A binder for this site had to cover a surface of mixed chemistry, where exposed hydrocarbon side chains lay among acidic, basic and amide groups on helices and an adjoining strand. Burying the nonpolar groups can drive association, but polar groups stripped of water need new partners. The target was a type II toxin-antitoxin system RelE/ParE family toxin from a Saprospiraceae bacterium, possibly a single domain of it, and the binder was a nanobody (VHH) of 118 residues. All structures and effects on binding were computed, and none was measured.

Target sequence: MEIRFAKTATFDLNNILEYHSNEWGEKAAVKFQSKLEHLMNLISSNSYLGVLENSWNRIYGILLIKNVRVYYRIRDEKLIIPALKTESLTKIPYTKASIKIKI

Starting nanobody: QVQLVESGGGLVQAGGSLRLSCAASRSDIIVKLMGWYRQAPGKQRELVADITIAGATNYADSVKGRFTIARDNAKNTAYLQMNSLKPEDTAVYYCNAKLLGSGNEELWGQGTQVTVSS

The predicted pose of the binder on its target:
Amino acid sequence: MEIRFAKTATFDLNNILEYHSNEWGEKAAVKFQSKLEHLMNLISSNSYLGVLENSWNRIYGILLIKNVRVYYRIRDEKLIIPALKTESLTKIPYTKASIKIKI
Amino acid sequence: QVQLVESGGGLVQAGGSLRLSCAASRSDIIVKLMGWYRQAPGKQRELVADITIAGATNYADSVKGRFTIARDNAKNTAYLQMNSLKPEDTAVYYCNAKLLGSGNEELWGQGTQVTVSS
């Protein structure tokens, strides 16, 4: 399944990677990247693993790690990632209701 | 669908410097690993340097201390700064990128000639 990231999701990922690298070192950031890759593969095999978070836009949410949630949608056999959000790290203005999927 | 757009390269005298660039043609993908391989005539393609999205770098022993790889994740672009060039660095340099989540989809650039004259 082809995977696409909205511009907002690439911004979120860069911020999270930078935070992990600054707080726990480069190896922790690489480990986070590996967990994200594994989760994307799981969703590609079973797109309903997440919880429906926004029924209007058909956006699912799933925990990647304790405090990081990945939002995704399936459209036209593509996995689309509009956002990644943290409870303690994020300065990101996105809310579930305001997330728009950009391709 | 996704292309690697390469720039830089050319002819330089020994001791000189060159900077290679490689950009993925789309911004809606995540490139988990970007780097360069090189191939001299009659030799096998060898890794020169690569860098993960998290910033972890890896260098061939023959280029350590002379070459520096960096990336700009917002632009899906990598840069290879090649300093103190030697004639043995003469090769075609191929950009390589591995994408996140597409079964480890791998992309290759068309290659950039680097020639170091004494």

Residues were numbered sequentially along each chain, without an antibody numbering scheme. In the starting model, CDR1 of the nanobody reached the target's strand at Arg4 and Phe5, and its helices at Thr10, Leu13, Gln33 and Glu37. CDR2 lay against target Leu17, Glu26, Ala29, Val30 and Gln33, while CDR3 met target Phe5, Leu36 and Glu37. Each trial made substitutions in the nanobody and was compared with the working design, the most favorable sequence up to that point.

Trial 1 combined K32Y in CDR1 with A54F in CDR2 and was predicted to diminish binding. Binder Lys32 had formed a salt bridge with target Glu37 and a backbone hydrogen bond with Gln33, and the methyl group of binder Ala54 had rested against target Ala29 and Val30. The variant could not be placed reliably on the target, so its contacts were unknown. Losing the positive charge or crowding the helix with aromatic rings might have been responsible, but the two substitutions could not be separated. The starting sequence remained the working design.

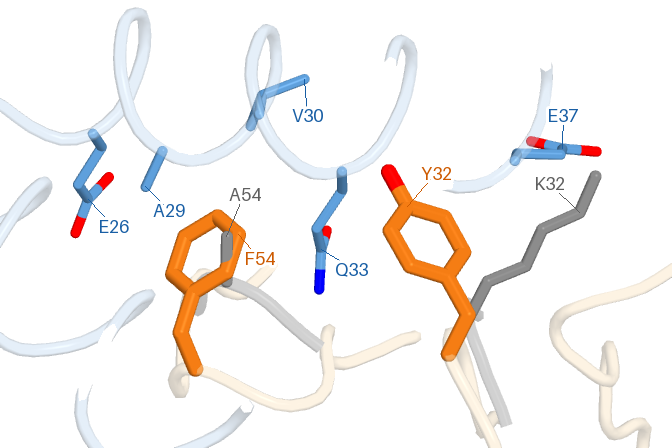
A54F and K32Y are shown with target Glu26, Ala29, Val30, Gln33 and Glu37, with old side chains in gray, new ones in orange and target residues in blue. Throughout, dashed lines are the polar contacts of just the one model drawn; the discussion ignores those that don't recur across predictions.

In trial 2, A56G in CDR2 left predicted binding essentially unchanged. Glycine kept the backbone hydrogen bond to target Glu26 but gave up the alanine's close contact with that residue, and binder Ala54 lost its contact with target Val30. The methyl group at position 56 therefore seemed to contribute little. The substitution was not kept.

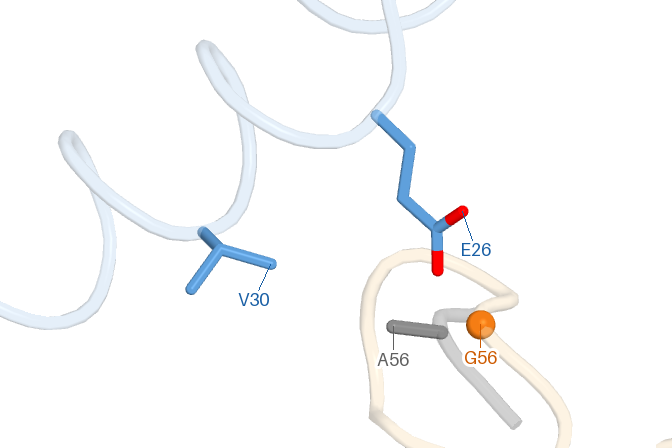
A56G is shown with target Glu26 and Val30.

D28M, made in CDR1 in trial 3, was predicted to diminish binding. Binder Asp28 had lain against target Arg4 and formed a salt bridge with it, while its main chain hydrogen-bonded to the main chain of target Phe5. With methionine, the model gave no dependable arrangement of the complex. A neutral, flexible thioether cannot replace a carboxylate as a partner for arginine, which was a plausible cause. Asp28 was retained.

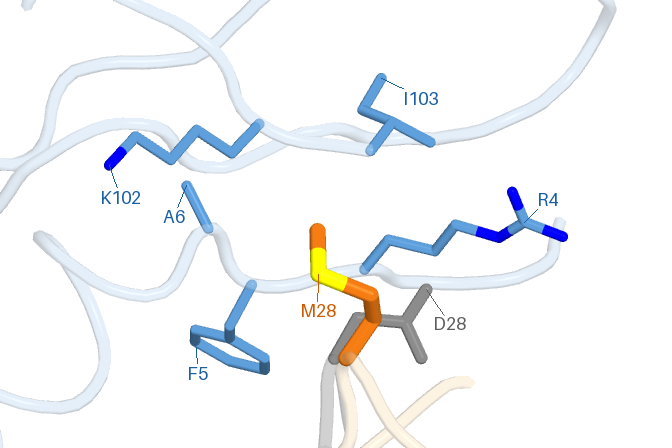
D28M is shown with target Arg4, Phe5, Ala6, Lys102 and Ile103.

Trial 4 introduced S102G in CDR3, with no appreciable effect on predicted binding. Serine and glycine alike only grazed target Met1 and Ile3, so the hydroxyl group appeared to do little in this model. The working design stayed as it was.

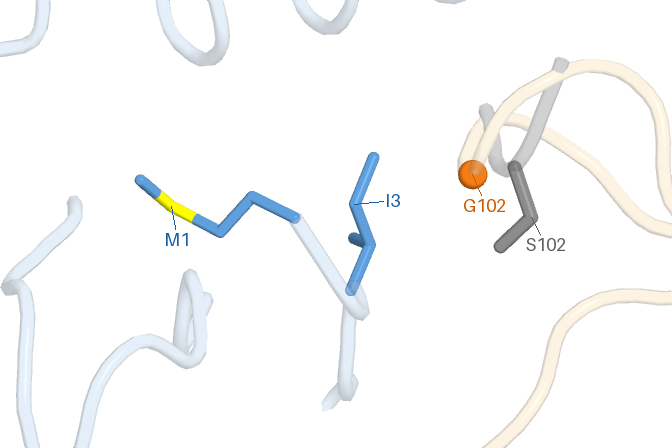
S102G is shown with target Met1 and Ile3.

Trial 5 paired I53V in CDR2 with G101A in CDR3, and predicted binding held steady. Valine, one carbon shorter than isoleucine, still sat against target Leu17 and Gln33. Binder Gly101 had brushed target Ile3 and Asn41, and alanine brushed only Ile3. Neither substitution made a substantial new contact, and neither was carried forward.

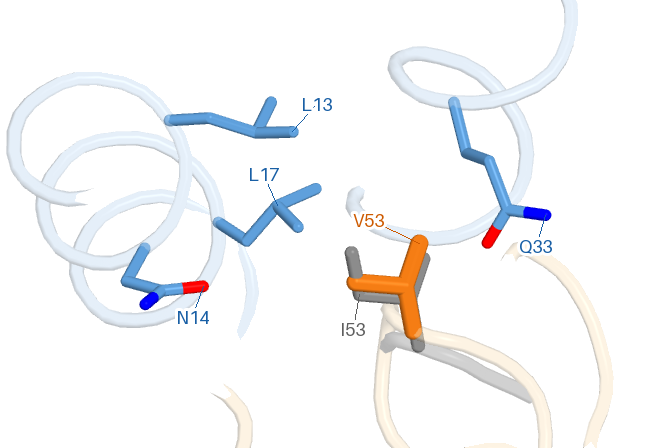
I53V is shown with target Leu13, Asn14, Leu17 and Gln33.

In trial 6, I53V alone was likewise neutral for predicted binding. The contacts with target Leu17 and Gln33 again survived, suggesting that the extra carbon of isoleucine added little. The comparison with trial 5 also implied that G101A had been tolerated. Ile53 stayed in the working design.

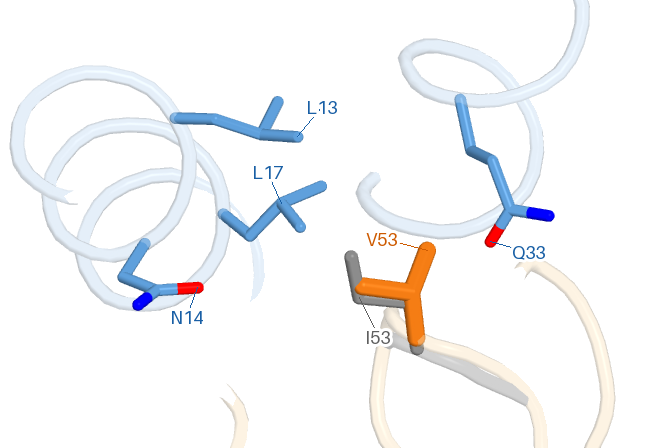
I53V is shown on its own with target Leu13, Asn14, Leu17 and Gln33.

Trial 7 placed G55H in CDR2 and made no real difference to predicted binding. Like glycine, histidine made only glancing contact with target Glu26, so the position seemed to have room for a ring without offering it a partner. Elsewhere, binder Asn73 came to rest against target Asn14, with no evident benefit. The substitution was set aside.

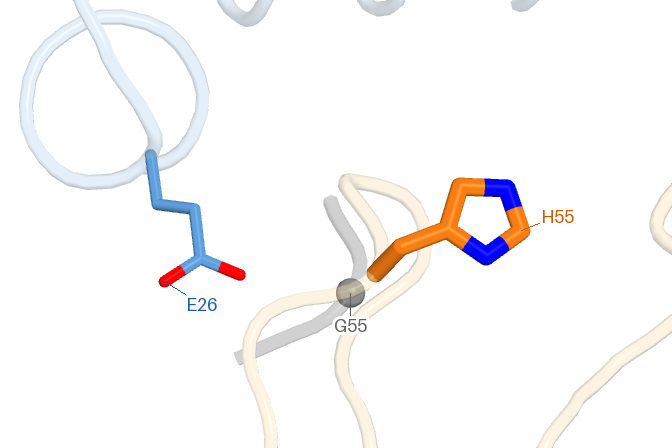
G55H is shown with target Glu26.

With D28I in trial 8, binding was predicted to diminish. Where aspartate had supplied a salt bridge to target Arg4 and a main-chain hydrogen bond to Phe5, the isoleucine variant yielded no trustworthy binding geometry. Branched and unbranched nonpolar side chains had now given the same result, which pointed to their shared lack of a carboxylate more than to shape. Asp28 was again retained.

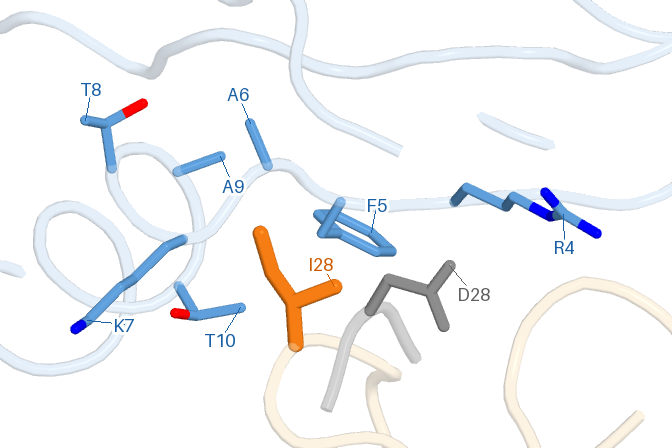
D28I is shown with the variant laid onto the earlier design's pose, beside target Arg4, Phe5, Ala6, Lys7, Thr8, Ala9 and Thr10.

In trial 9, K32N left predicted binding about where it had been. Asparagine gave up the salt bridge and close contact with target Glu37, but kept the backbone hydrogen bond to Gln33 and made further hydrogen bonds with both residues. Binder Thr52 also gained a hydrogen bond to target Gln33. These neutral polar interactions apparently compensated for the ion pair, so lost charge alone was an unlikely explanation for trial 1. Lys32 stayed in place.

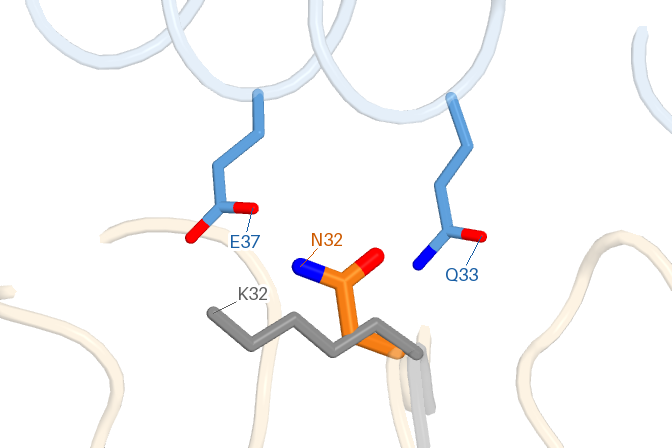
K32N is shown with target Gln33 and Glu37.

T52I, the CDR2 substitution of trial 10, was predicted to boost binding. Threonine had only skimmed target Val30 and Gln33, whereas isoleucine fitted closely against both. Isoleucine keeps the β-branch of threonine but replaces the hydroxyl with an ethyl group, which probably suited the valine and the aliphatic stem of the glutamine. The neighboring loop also engaged target Gln33 more fully, through a backbone hydrogen bond from binder Ile53 and a new contact from Ala54. Binder Ile30 lost its contact with target Thr10, and binder Ala56 its close contact with target Glu26, but the gains evidently outweighed these losses. This variant became the working design.

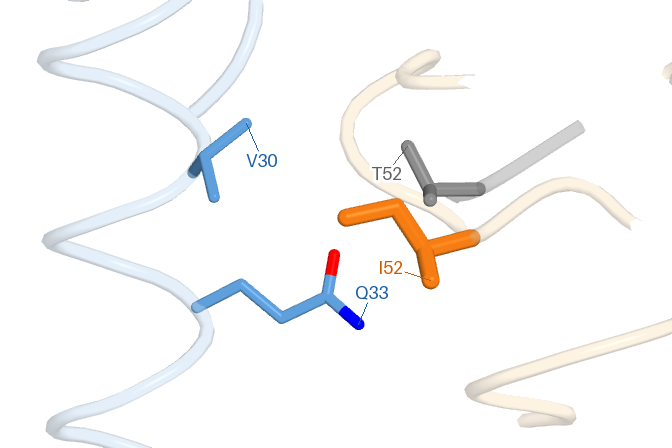
T52I is shown with target Val30 and Gln33.

Trial 11 brought together S102G and N104D in CDR3, a pair predicted to boost binding. In the working design, binder Ser102 now hydrogen-bonded to the backbone of target Met1, and glycine made no persistent contact in its place. Position 104 did not steadily touch the target as either asparagine or aspartate. The contacts thus did not explain the gain. S102G had been neutral in an earlier background and N104D was not tried alone, so neither could be credited individually. Both were carried forward.

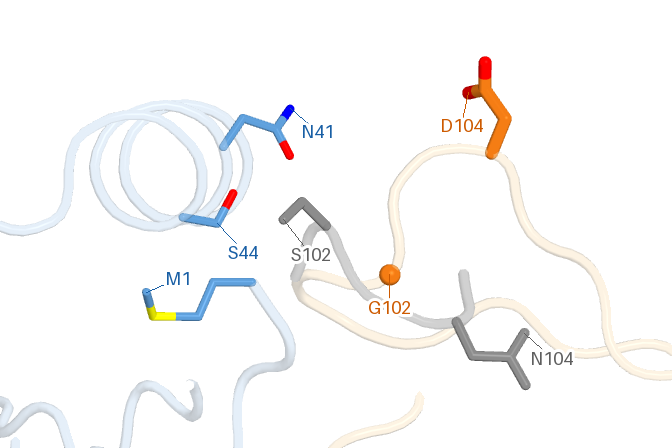
S102G and N104D are shown with target Met1, Asn41 and Ser44.

In trial 12, G55D in CDR2 together with L100F in CDR3 was predicted to diminish binding greatly. Binder Leu100 had been nestled among target Phe5, Leu36, Glu37 and, in this working design, Met40, while Gly55 lay at the fringe of target Glu26. The variant's position on the target was too uncertain to assign contacts. A rigid phenyl ring might have overfilled the leucine's site, or the new carboxylate might have been repelled by Glu26, although histidine had been tolerated at position 55. Both substitutions were discarded.

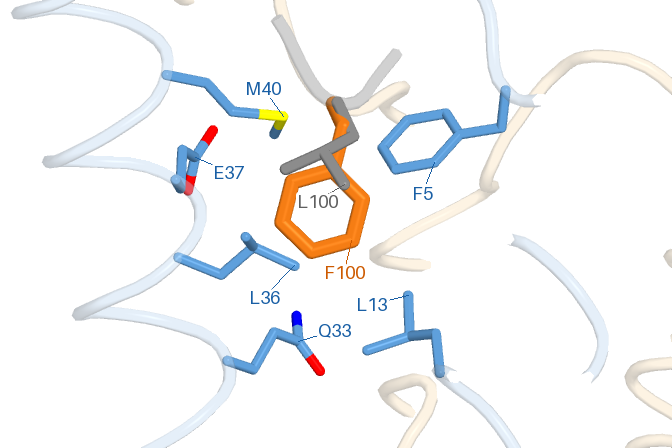
L100F is shown with target Phe5, Leu13, Gln33, Leu36, Glu37 and Met40.

Trial 13 made the substitution I53L, which was predicted to boost binding. Isoleucine had lain against target Leu17 and Gln33. Leucine instead lay against Leu13 and Leu17, and kept the backbone hydrogen bond to Gln33. The two side chains have the same volume, but leucine branches one carbon farther from the main chain, which apparently carried its methyl groups into a more wholly nonpolar setting. This reading also fitted the earlier neutrality of valine, which shares the β-branch of isoleucine and had not engaged Leu13 either. Leu53 joined the working design.

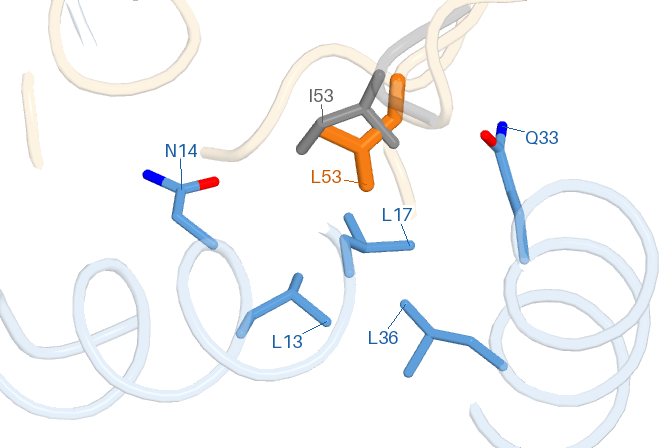
I53L is shown with target Leu13, Asn14, Leu17, Gln33 and Leu36.

The combination of D28T and I52L in trial 14 was predicted to diminish binding. Binder Thr28 preserved the contact with target Arg4 and the main-chain hydrogen bond to Phe5, but could not form the salt bridge. Binder Leu52 touched target Val30 and Gln33, as isoleucine had. The missing ion pair was the visible difference and agreed with the earlier results at position 28, though a cost from Leu52 could not be excluded. Neither substitution was adopted.

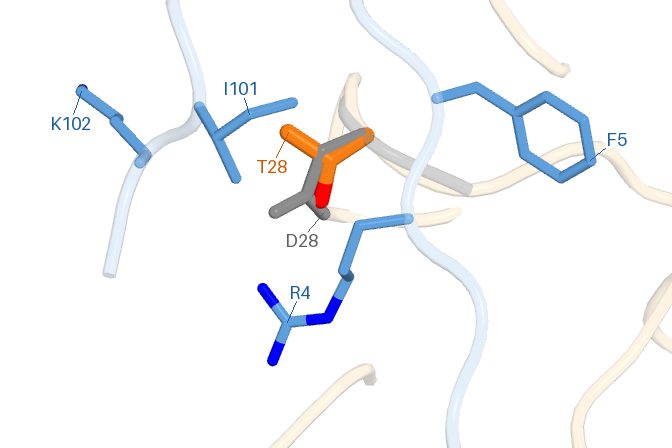
D28T is shown with target Arg4, Phe5, Ile101 and Lys102.

Trial 15 combined D28A and I29L in CDR1, and binding was predicted to diminish sharply. Alanine kept only the main-chain hydrogen bond to target Phe5, losing both the salt bridge and the close contact with Arg4. Binder Ile29 had been marginal to target Arg4 and Phe5, and leucine now pressed against Arg4. Binder Ile30 regained target Thr10, while binder Ala56 lost its backbone hydrogen bond to target Glu26. Nonpolar contact with the arginine seemed a poor exchange for pairing its charge, although the loss could not be apportioned between the substitutions. The working design was unchanged.

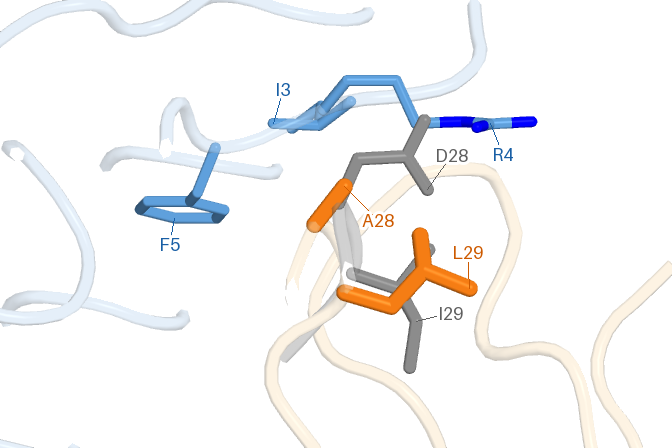
D28A and I29L are shown with target Ile3, Arg4 and Phe5.

In trial 16, I52L and L53I exchanged the neighboring isomers in CDR2 and were predicted to diminish binding substantially. Binder Leu52 kept target Val30 but lost Gln33. Binder Ile53 returned to target Leu17 and Gln33, without the Leu13 contact or the backbone hydrogen bond. Binder Lys32 also lost its backbone hydrogen bond to target Gln33, binder Ala54 its contact with that residue, and binder Leu100 its contact with target Phe5. A new backbone hydrogen bond between binder Gly101 and target Glu37 did not make up the deficit. L53I undid the gain of trial 13, and Leu52 may have added to the cost. Since the composition was unchanged, the placement of the branches appeared to matter more than hydrophobicity alone. The exchange was not kept.

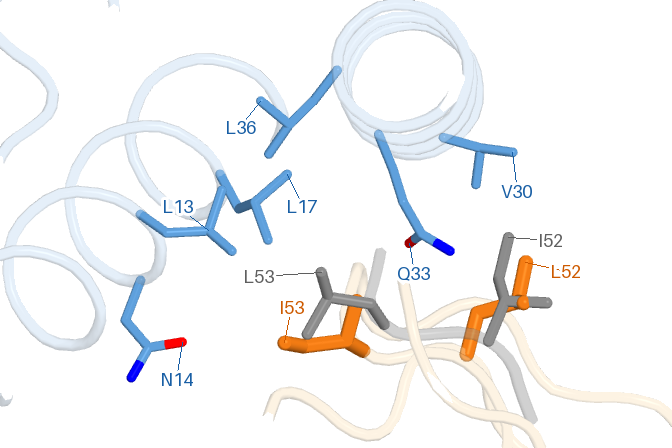
L53I and I52L are shown with target Leu13, Asn14, Leu17, Val30, Gln33 and Leu36.

L100E, made in trial 17, was predicted to diminish binding by a wide margin. Glutamate still lay against target Phe5, Glu37 and Met40, but it lost Leu36 and brought its negative charge near that of Glu37. The salt bridge between binder Lys32 and target Glu37 disappeared, as did the close contact of binder Asp28 with target Arg4 and the backbone hydrogen bond of binder Ala56 with target Glu26. Only the contact of binder Ile30 with target Thr10 was gained. The carboxylate probably paid twice, through desolvation in a largely nonpolar site and through repulsion from the neighboring acid. Leu100 was retained.

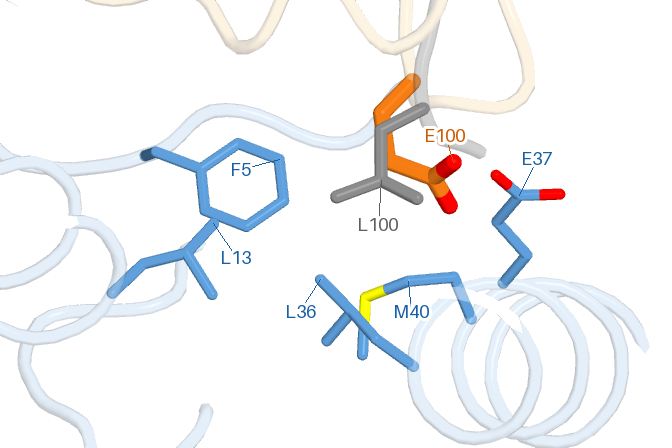
L100E is shown with target Phe5, Leu13, Leu36, Glu37 and Met40.

The best design overall was the one reached in trial 13, carrying T52I, I53L, S102G and N104D. Its interface was modelled with confidence, and it was predicted to bind far better than the starting nanobody.

Final nanobody: QVQLVESGGGLVQAGGSLRLSCAASRSDIIVKLMGWYRQAPGKQRELVADIILAGATNYADSVKGRFTIARDNAKNTAYLQMNSLKPEDTAVYYCNAKLLGGGDEELWGQGTQVTVSS

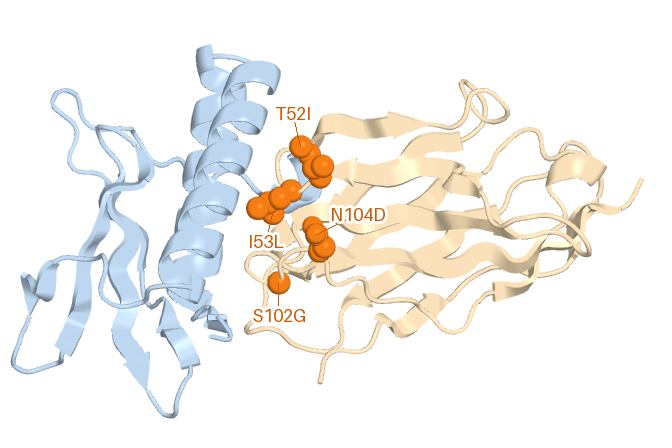
The whole final complex is shown with the target in pale blue, the binder in pale orange and the side chains that differ from the start as orange spheres.

Taken together, the predictions favored closely fitted aliphatic side chains on the target's helices and an acidic partner at its strand. In the binder, position 52 favored isoleucine against target Val30 and Gln33, position 53 leucine against Leu13 and Leu17, and position 100 leucine among Phe5, Leu36, Glu37 and Met40. Binder Asp28 paired with target Arg4 beside a main-chain hydrogen bond to Phe5, and every variant lacking it was predicted to bind less well. Binder position 32 accepted either lysine or asparagine as a polar partner for target Gln33 and Glu37. Binder Ile30 covered target Phe5 and Leu13, and binder Ala54 sat against target Ala29, Val30 and Gln33, although neither was varied alone. Binder positions 55, 56 and 101 tolerated some change, and Gly102 with Asp104 was favored as a pair for reasons the contacts did not reveal. The predictions argued against removing the carboxylate at position 28, placing one at position 100, or interchanging the isomers at positions 52 and 53. Aromatic residues at positions 32, 54 and 100 and an acid at position 55 also warranted caution, though each appeared only within an unfavorable pair.